The target is an MpsC domain-containing protein from Bacillota, annotated as part of a Na+-translocating, membrane potential-generating system. Its site is a mostly helical surface that mixes hydrophobic and charged side chains. The binder is a nanobody, numbered sequentially along its chain rather than by an antibody scheme.

Target sequence: MGDNLINAFSREKTKPKLSEQQRKKLQHEFKLHMEQYFKQKLGKGVDYTKVTICEDMLVIRGEGFLTEPEKFIAQTPSGRRTIRAARSHVALQHFQDNIRYFEEKLGAKVIHNIGGMEPDKDFWMNTLIFDRSFT

Starting nanobody: DVQLVESGGGLVQAGGSLGLSCAASGTIIGIALPGWYRQAPGKQREMVATSLSEDLSLYADSAKGRFTISRDNAKNTVYLQMNSLKPEDTAVYYCNYLVYNGGGISGDYWGQGTQVTVSS

All structures and binding effects here come from computation, and none from measurement. Each design mutates the best nanobody so far, called the template, and is compared with it.

V99I and I105V alter the binder's CDR3, where V99 has no steady target contact and I105 rests against the target's R87. Is predicted binding diminished in this design? No; it is enhanced, and both mutations enter the template. I99 still makes no steady contact, while V105 grazes the target's K41 and V90. The smaller valine may let the loop settle differently, but the contacts do not clearly explain the gain.

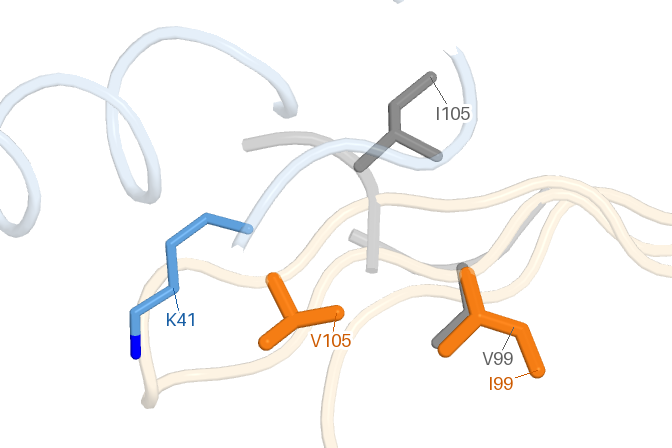
I105V and V99I near target K41, with old side chains gray, new ones orange and target residues blue. In every panel, a dashed line is a polar contact in that particular model; a bond that most other predictions lack is treated as absent in the text.

L56V shortens a CDR2 residue that brushes the target's S78. Y100F removes the hydroxyl from a CDR3 tyrosine that hydrogen-bonds to the target's E70 and lies against E70, A86 and R87. Is it correct to say that this design outperforms the template in predicted binding? Incorrect; it underperforms badly. It cannot be placed reliably on the target. Losing the bond to E70 is a plausible cause, though L56V may contribute.

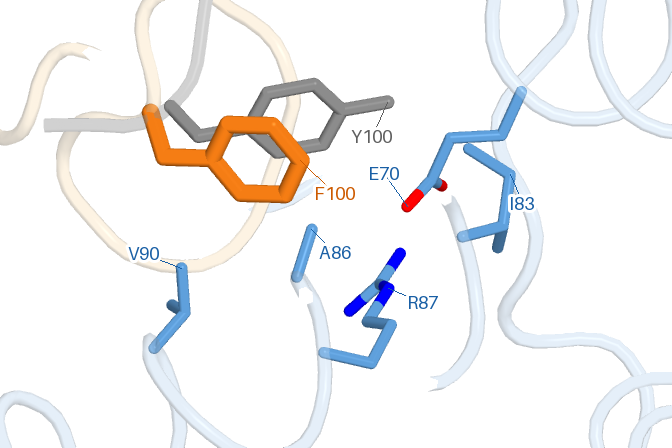
Y100F with target E70, A86, R87 and V90.

T50I changes a CDR2 residue touching the target's I73, and G102E adds an acid where CDR3 skims the target's Q93. Should this design be considered a downgrade? Yes, a large predicted downgrade. Both positions keep their contacts, while the binder's L52 trades S78 for I73. That shift hardly explains so great a loss.

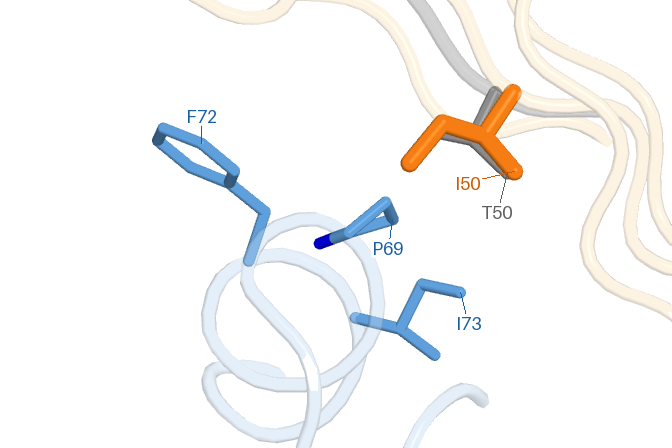
T50I with target P69, F72 and I73.

G103P and D108N lie in CDR3, where the G103 backbone hydrogen-bonds to the target's K41 and D108 meets its T67 and P69. Is binding expected to diminish? Yes, it is diminished. N108 keeps the same neighbors, but P103 has no steady contact, and the binder's W110 leaves the target's E68. Proline may restrict a backbone that needs to bend.

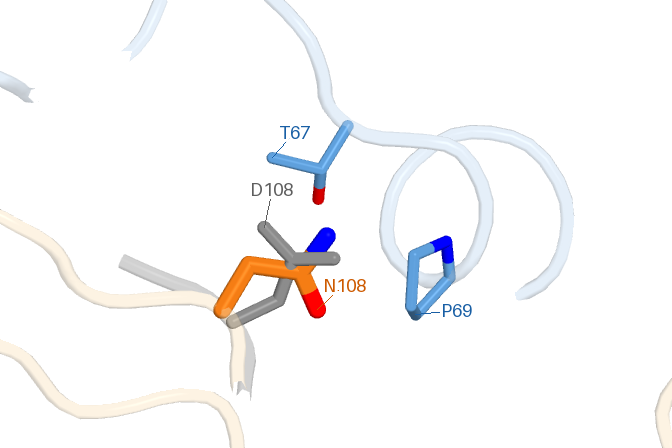
D108N with target T67 and P69.

L58S replaces a CDR2 leucine lying against the target's I73, and N101R enlarges a CDR3 residue at the edge of the target's V90. Does this design outperform the template? No; it is predicted to fall far short. S58 only brushes T76, R101 finds no steady partner, and the binder's G104 loses its backbone hydrogen bond to H94. Serine is probably too small and polar to cover I73.

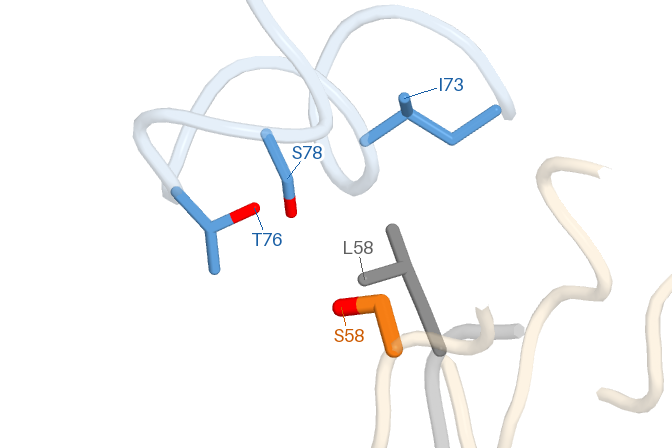
L58S with target I73, T76 and S78.

L98T and Y100M change CDR3 neighbors: L98 covers the target's P69 and E70, while Y100 bonds to E70 and touches A86 and R87. Is this design a step down? Yes, a steep one in predicted binding. No dependable binding arrangement emerges. Threonine offers less hydrophobic surface and methionine lacks both ring and hydroxyl, so either could undermine the contact around E70.

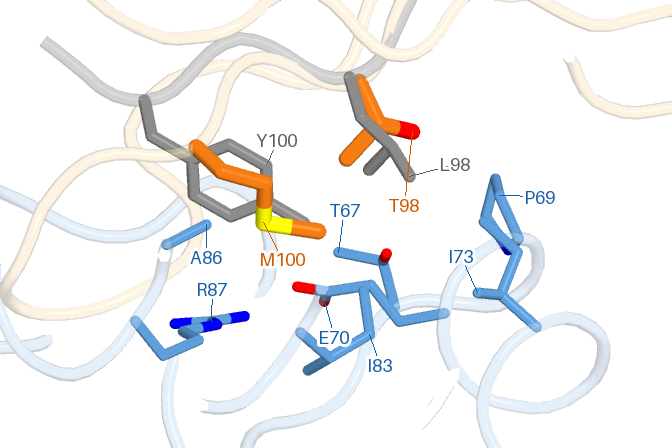
Y100M and L98T with target P69, E70, A86 and R87.

L58I reshapes the CDR2 side chain on the target's I73, and S106M replaces a CDR3 serine hydrogen-bonded to the target's R87. Is modelled binding weakened? No; it is strengthened, and this design becomes the template. I58 stays on I73. M106 touches T67 and forms a backbone-to-backbone hydrogen bond with K41, while the binder's Y100 also reaches V90. These contacts may outweigh the lost serine bond, although neither mutation is tested alone.

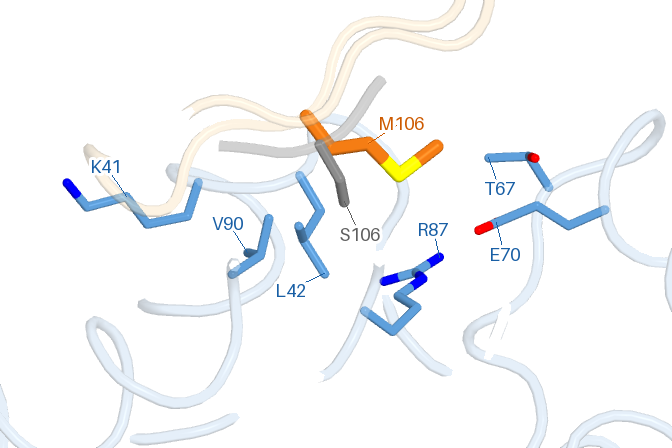
S106M with target K41, T67 and R87.

Y100A removes the CDR3 ring that spans the target's E70, A86, R87 and V90, along with its bond to E70. D108N neutralizes an acid beside the target's T67 and P69. Is it fair to say that this design beats the template? No; its predicted binding is far poorer. Its position on the target becomes uncertain, probably in part because alanine can replace none of the tyrosine's reach.

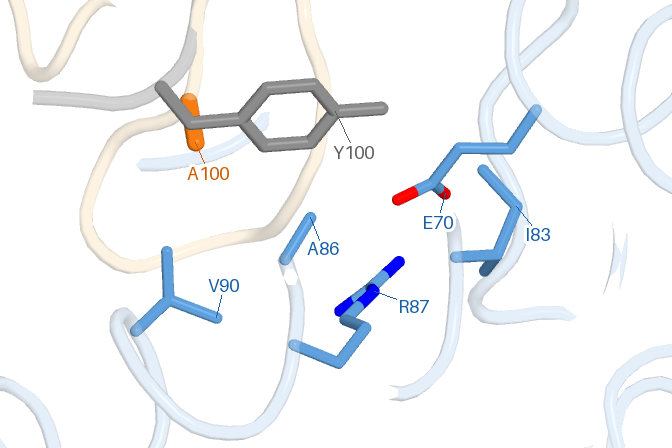
Y100A with target E70, A86, R87 and V90.

L52Y enlarges a CDR2 residue nestled against the target's S78, G79 and T82, while Y100F again removes the hydroxyl facing E70. Should we count this design as a downgrade? Yes, the computed decline is large, and no trustworthy complex forms. Y52 may crowd the helix, but the same outcome with two different partner mutations suggests that phenylalanine cannot stand in for Y100.

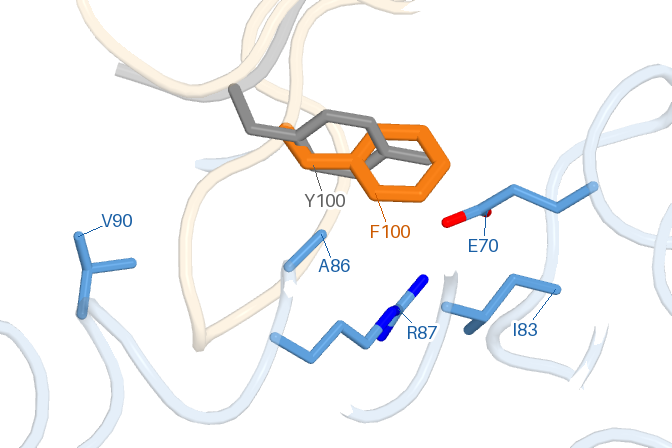
Y100F beside target E70, I83, A86 and R87.

I31F puts a ring in CDR1 where isoleucine touches the target's A86. Y100V shortens the CDR3 residue that bonds to E70 and also contacts A86, R87 and V90. Is predicted binding diminished? Yes, greatly, with no reliable placement. Valine cannot supply the hydrogen bond, and any compensation from F31 appears insufficient.

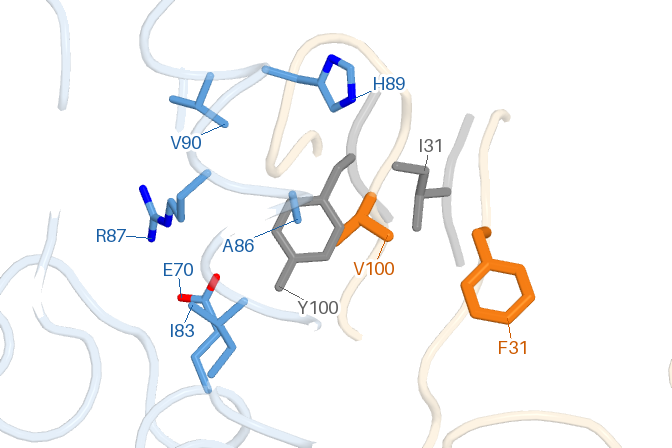
Y100V and I31F with target E70, A86, H89 and V90.

L98K and G103R add positive charges to CDR3, replacing the leucine on the target's P69 and E70 and the glycine whose backbone bonds to its K41. Does this design outdo the template? No; it is predicted to do much worse and finds no convincing orientation. Lysine might seem suited to E70, but this result and the L98T design both fit a need for hydrophobic cover there. R103 could also disturb the loop.

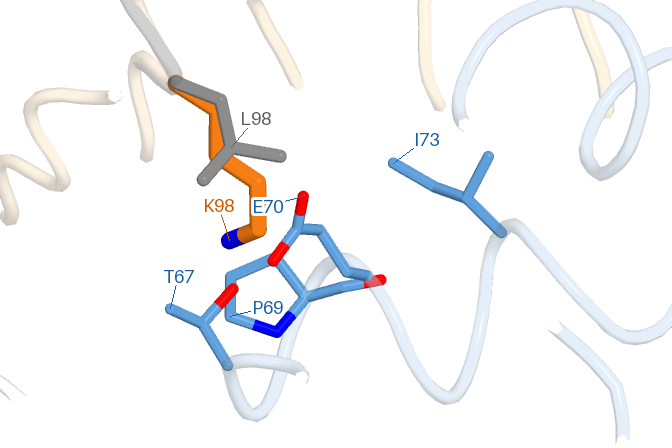
L98K with target T67, P69, E70 and I73.

N101S and G104V change CDR3 where N101 grazes the target's V90 and the G104 backbone bonds to its H94. Is this design a step backward? Yes, a large one by prediction. S101 has no steady contact, and V104 only skims K41, L42 and Q93. The binder's I31, L98 and Y100 lose A86, P69 and V90, respectively, suggesting that branched valine may displace the loop.

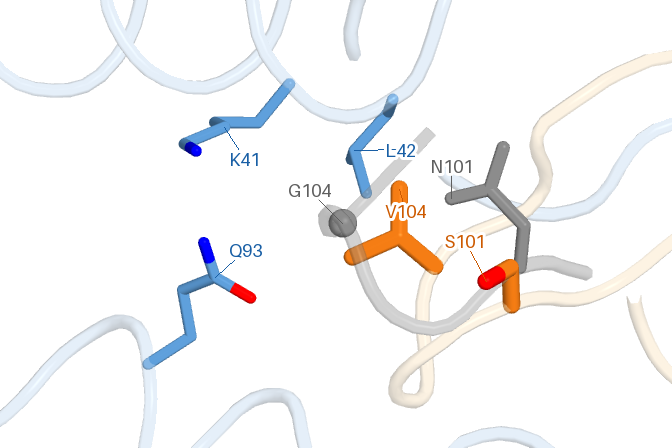
G104V and N101S with target K41, L42 and Q93.

G103P and G104S replace the CDR3 glycines whose backbones bond to the target's K41 and H94, respectively. Does expected binding suffer? Yes, it is diminished. Both bonds disappear, leaving P103 lightly against Q93 and S104 without a steady partner. As in the earlier G103P design, proline may hinder the turn.

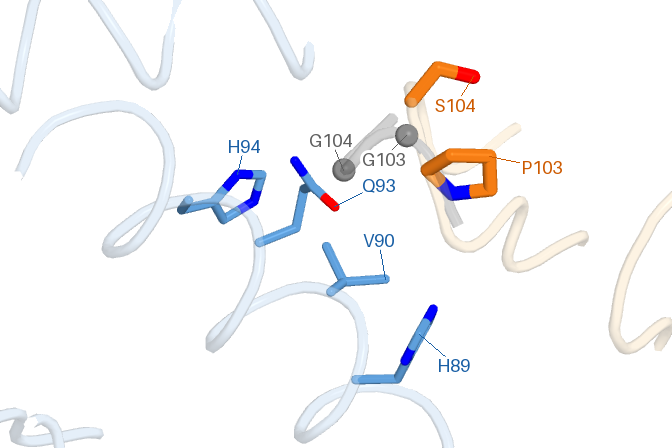
G104S and G103P with target H89, V90, Q93 and H94.

G104A adds a methyl group to the CDR3 residue bonded to the target's H94, and M106K replaces the methionine that touches T67 and bonds to K41 through its backbone. Is it correct that this design outperforms the template? Correct; it is predicted to bind better and becomes the new template. A104 merely brushes K41, and K106 brushes G43, but the backbone bonds pass to their neighbors: G103 now bonds to H94 and V105 to K41. The binder's I58 gains T76, while I31, L33 and Y100 lose A86, T82 and V90, respectively. The benefit may come from a reseated loop.

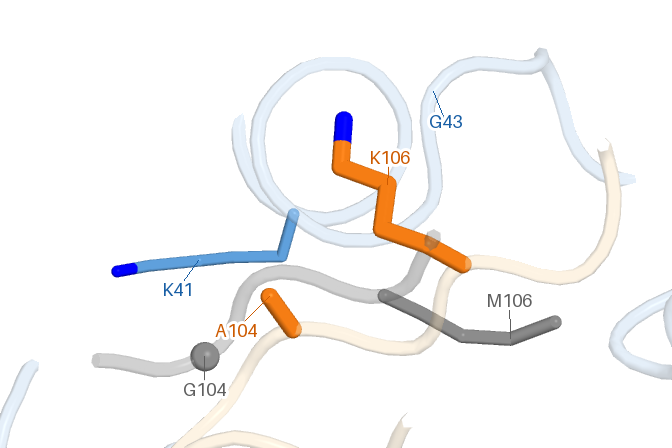
M106K and G104A with target K41 and G43.

N96Y enlarges a CDR3 residue on the target's P69, and K106M restores methionine where lysine grazes the target's G43. Should this design be rated a downgrade? Yes, a major predicted downgrade. Y96 still touches P69, but M106 has no steady contact. The binder's Y37 loses P69 and F72, and I58 loses I73, although I31, L33 and M47 gain contacts. The new ring may push the binder off this hydrophobic patch.

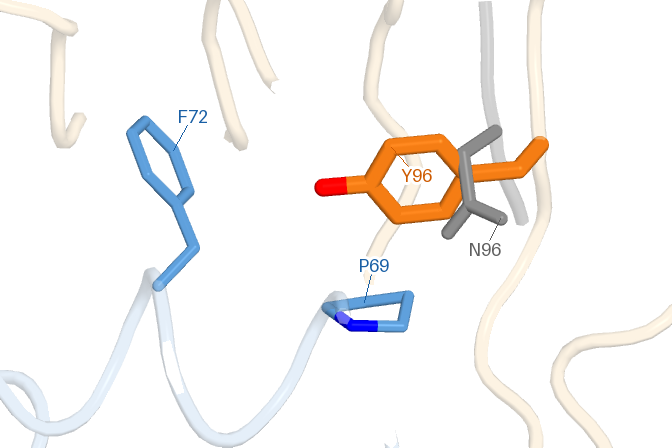
N96Y with target P69 and F72.

N96I changes the same CDR3 residue beside the target's P69, while Y100S shrinks the tyrosine contacting E70, A86 and R87. Is computed binding reduced? Yes, sharply, and the complex cannot be modelled with confidence. Serine retains a hydroxyl but is probably too short to bring it to E70. The effect of I96 cannot be separated out.

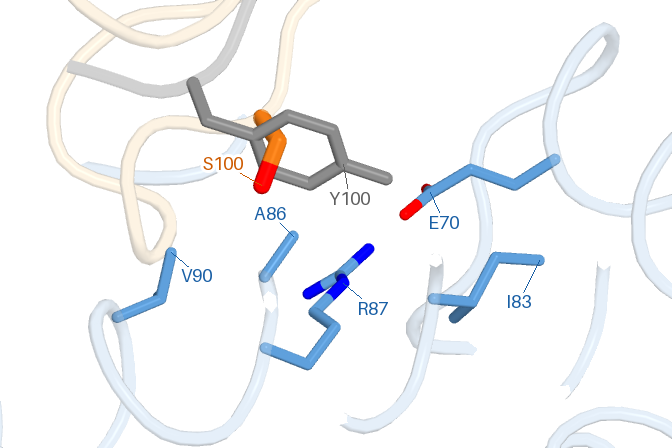
Y100S with target E70, A86, R87 and V90.

I58L restores leucine where CDR2 meets the target's I73 and T76, and D108N alters a CDR3 residue that now has no steady contact. Does this design surpass the template? No; it is predicted to be far weaker. L58 keeps the same partners and N108 touches P69, so the contacts leave the loss unexplained. Every design containing D108N loses ground, but always alongside another mutation.

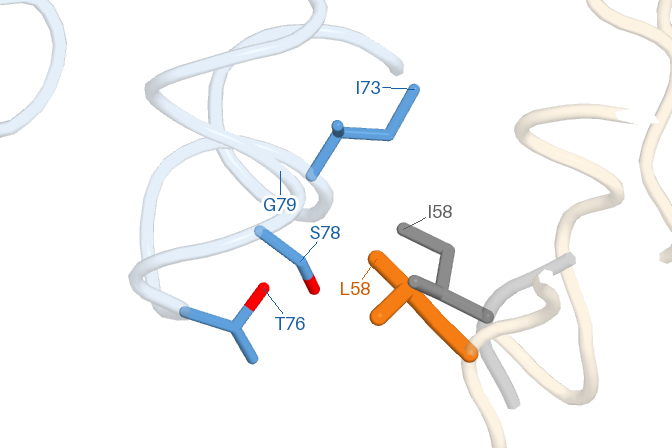
I58L with target I73, T76, S78 and G79.

L52N and L56I change CDR2, where L52 rests on the target's S78 and T82 and L56 skims S78. Is this design a downgrade? Yes, a severe predicted one, with no credible placement. Together with the L52Y design, this suggests that the site prefers a medium aliphatic side chain at binder position 52, though L56I may share responsibility.

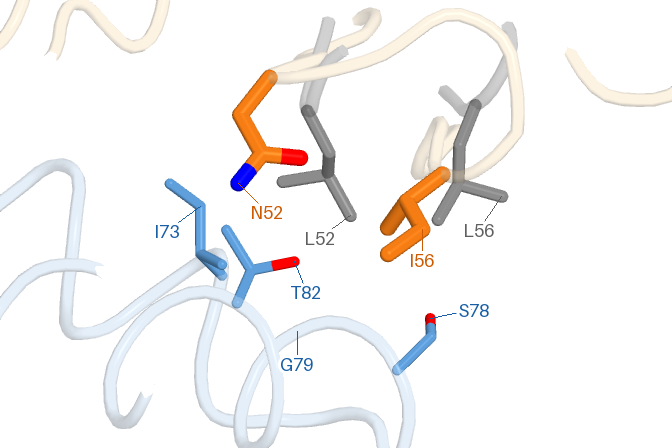
L52N and L56I with target I73, S78, G79 and T82.

The best design overall carries L58I, V99I, G104A, I105V and S106K relative to the start. It is predicted to bind far better than the starting nanobody, with a confidently modelled interface.

Final nanobody: DVQLVESGGGLVQAGGSLGLSCAASGTIIGIALPGWYRQAPGKQREMVATSLSEDLSIYADSAKGRFTISRDNAKNTVYLQMNSLKPEDTAVYYCNYLIYNGGAVKGDYWGQGTQVTVSS

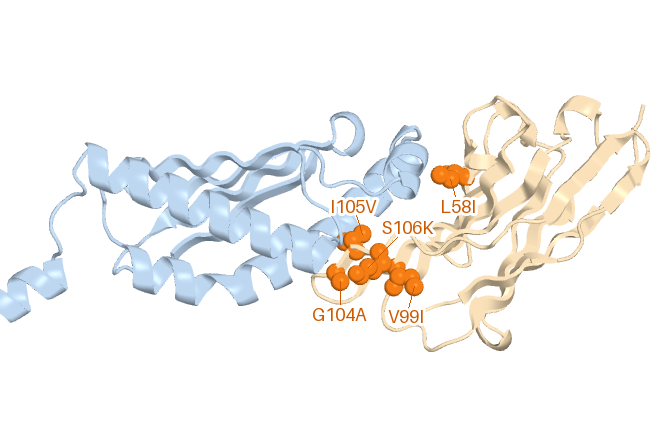
The final complex, with the target pale blue, the binder pale orange and side chains that differ from the start as orange spheres.

The predictions favor a binder that covers the target's P69, F72 and I73 while supplying polar partners for its E68 and E70. In the framework, Y37 and M47 cover F72, R45 forms a salt bridge with E68, and W110 lies against that same glutamate. CDR2 contributes T50 and a hydrophobic I58 at I73, with L52 against S78 and T82.

In CDR3, the predictions favor a compact N96 at P69, leucine at 98 and, most consistently, tyrosine at 100, whose ring lies along A86 and R87 while it hydrogen-bonds to E70. The loop tip does best with small residues: G103, A104 and V105 accompany backbone bonds to the target's H94 and K41, with V105 against L42, R87 and V90 and K106 alongside.

The predictions disfavor replacing Y100, putting polar residues at 52, 58 or 98, adding rings at 52 or 96, placing proline at 103 or valine at 104, and neutralizing D108. Because every design changes two positions at once, each of these preferences remains an inference.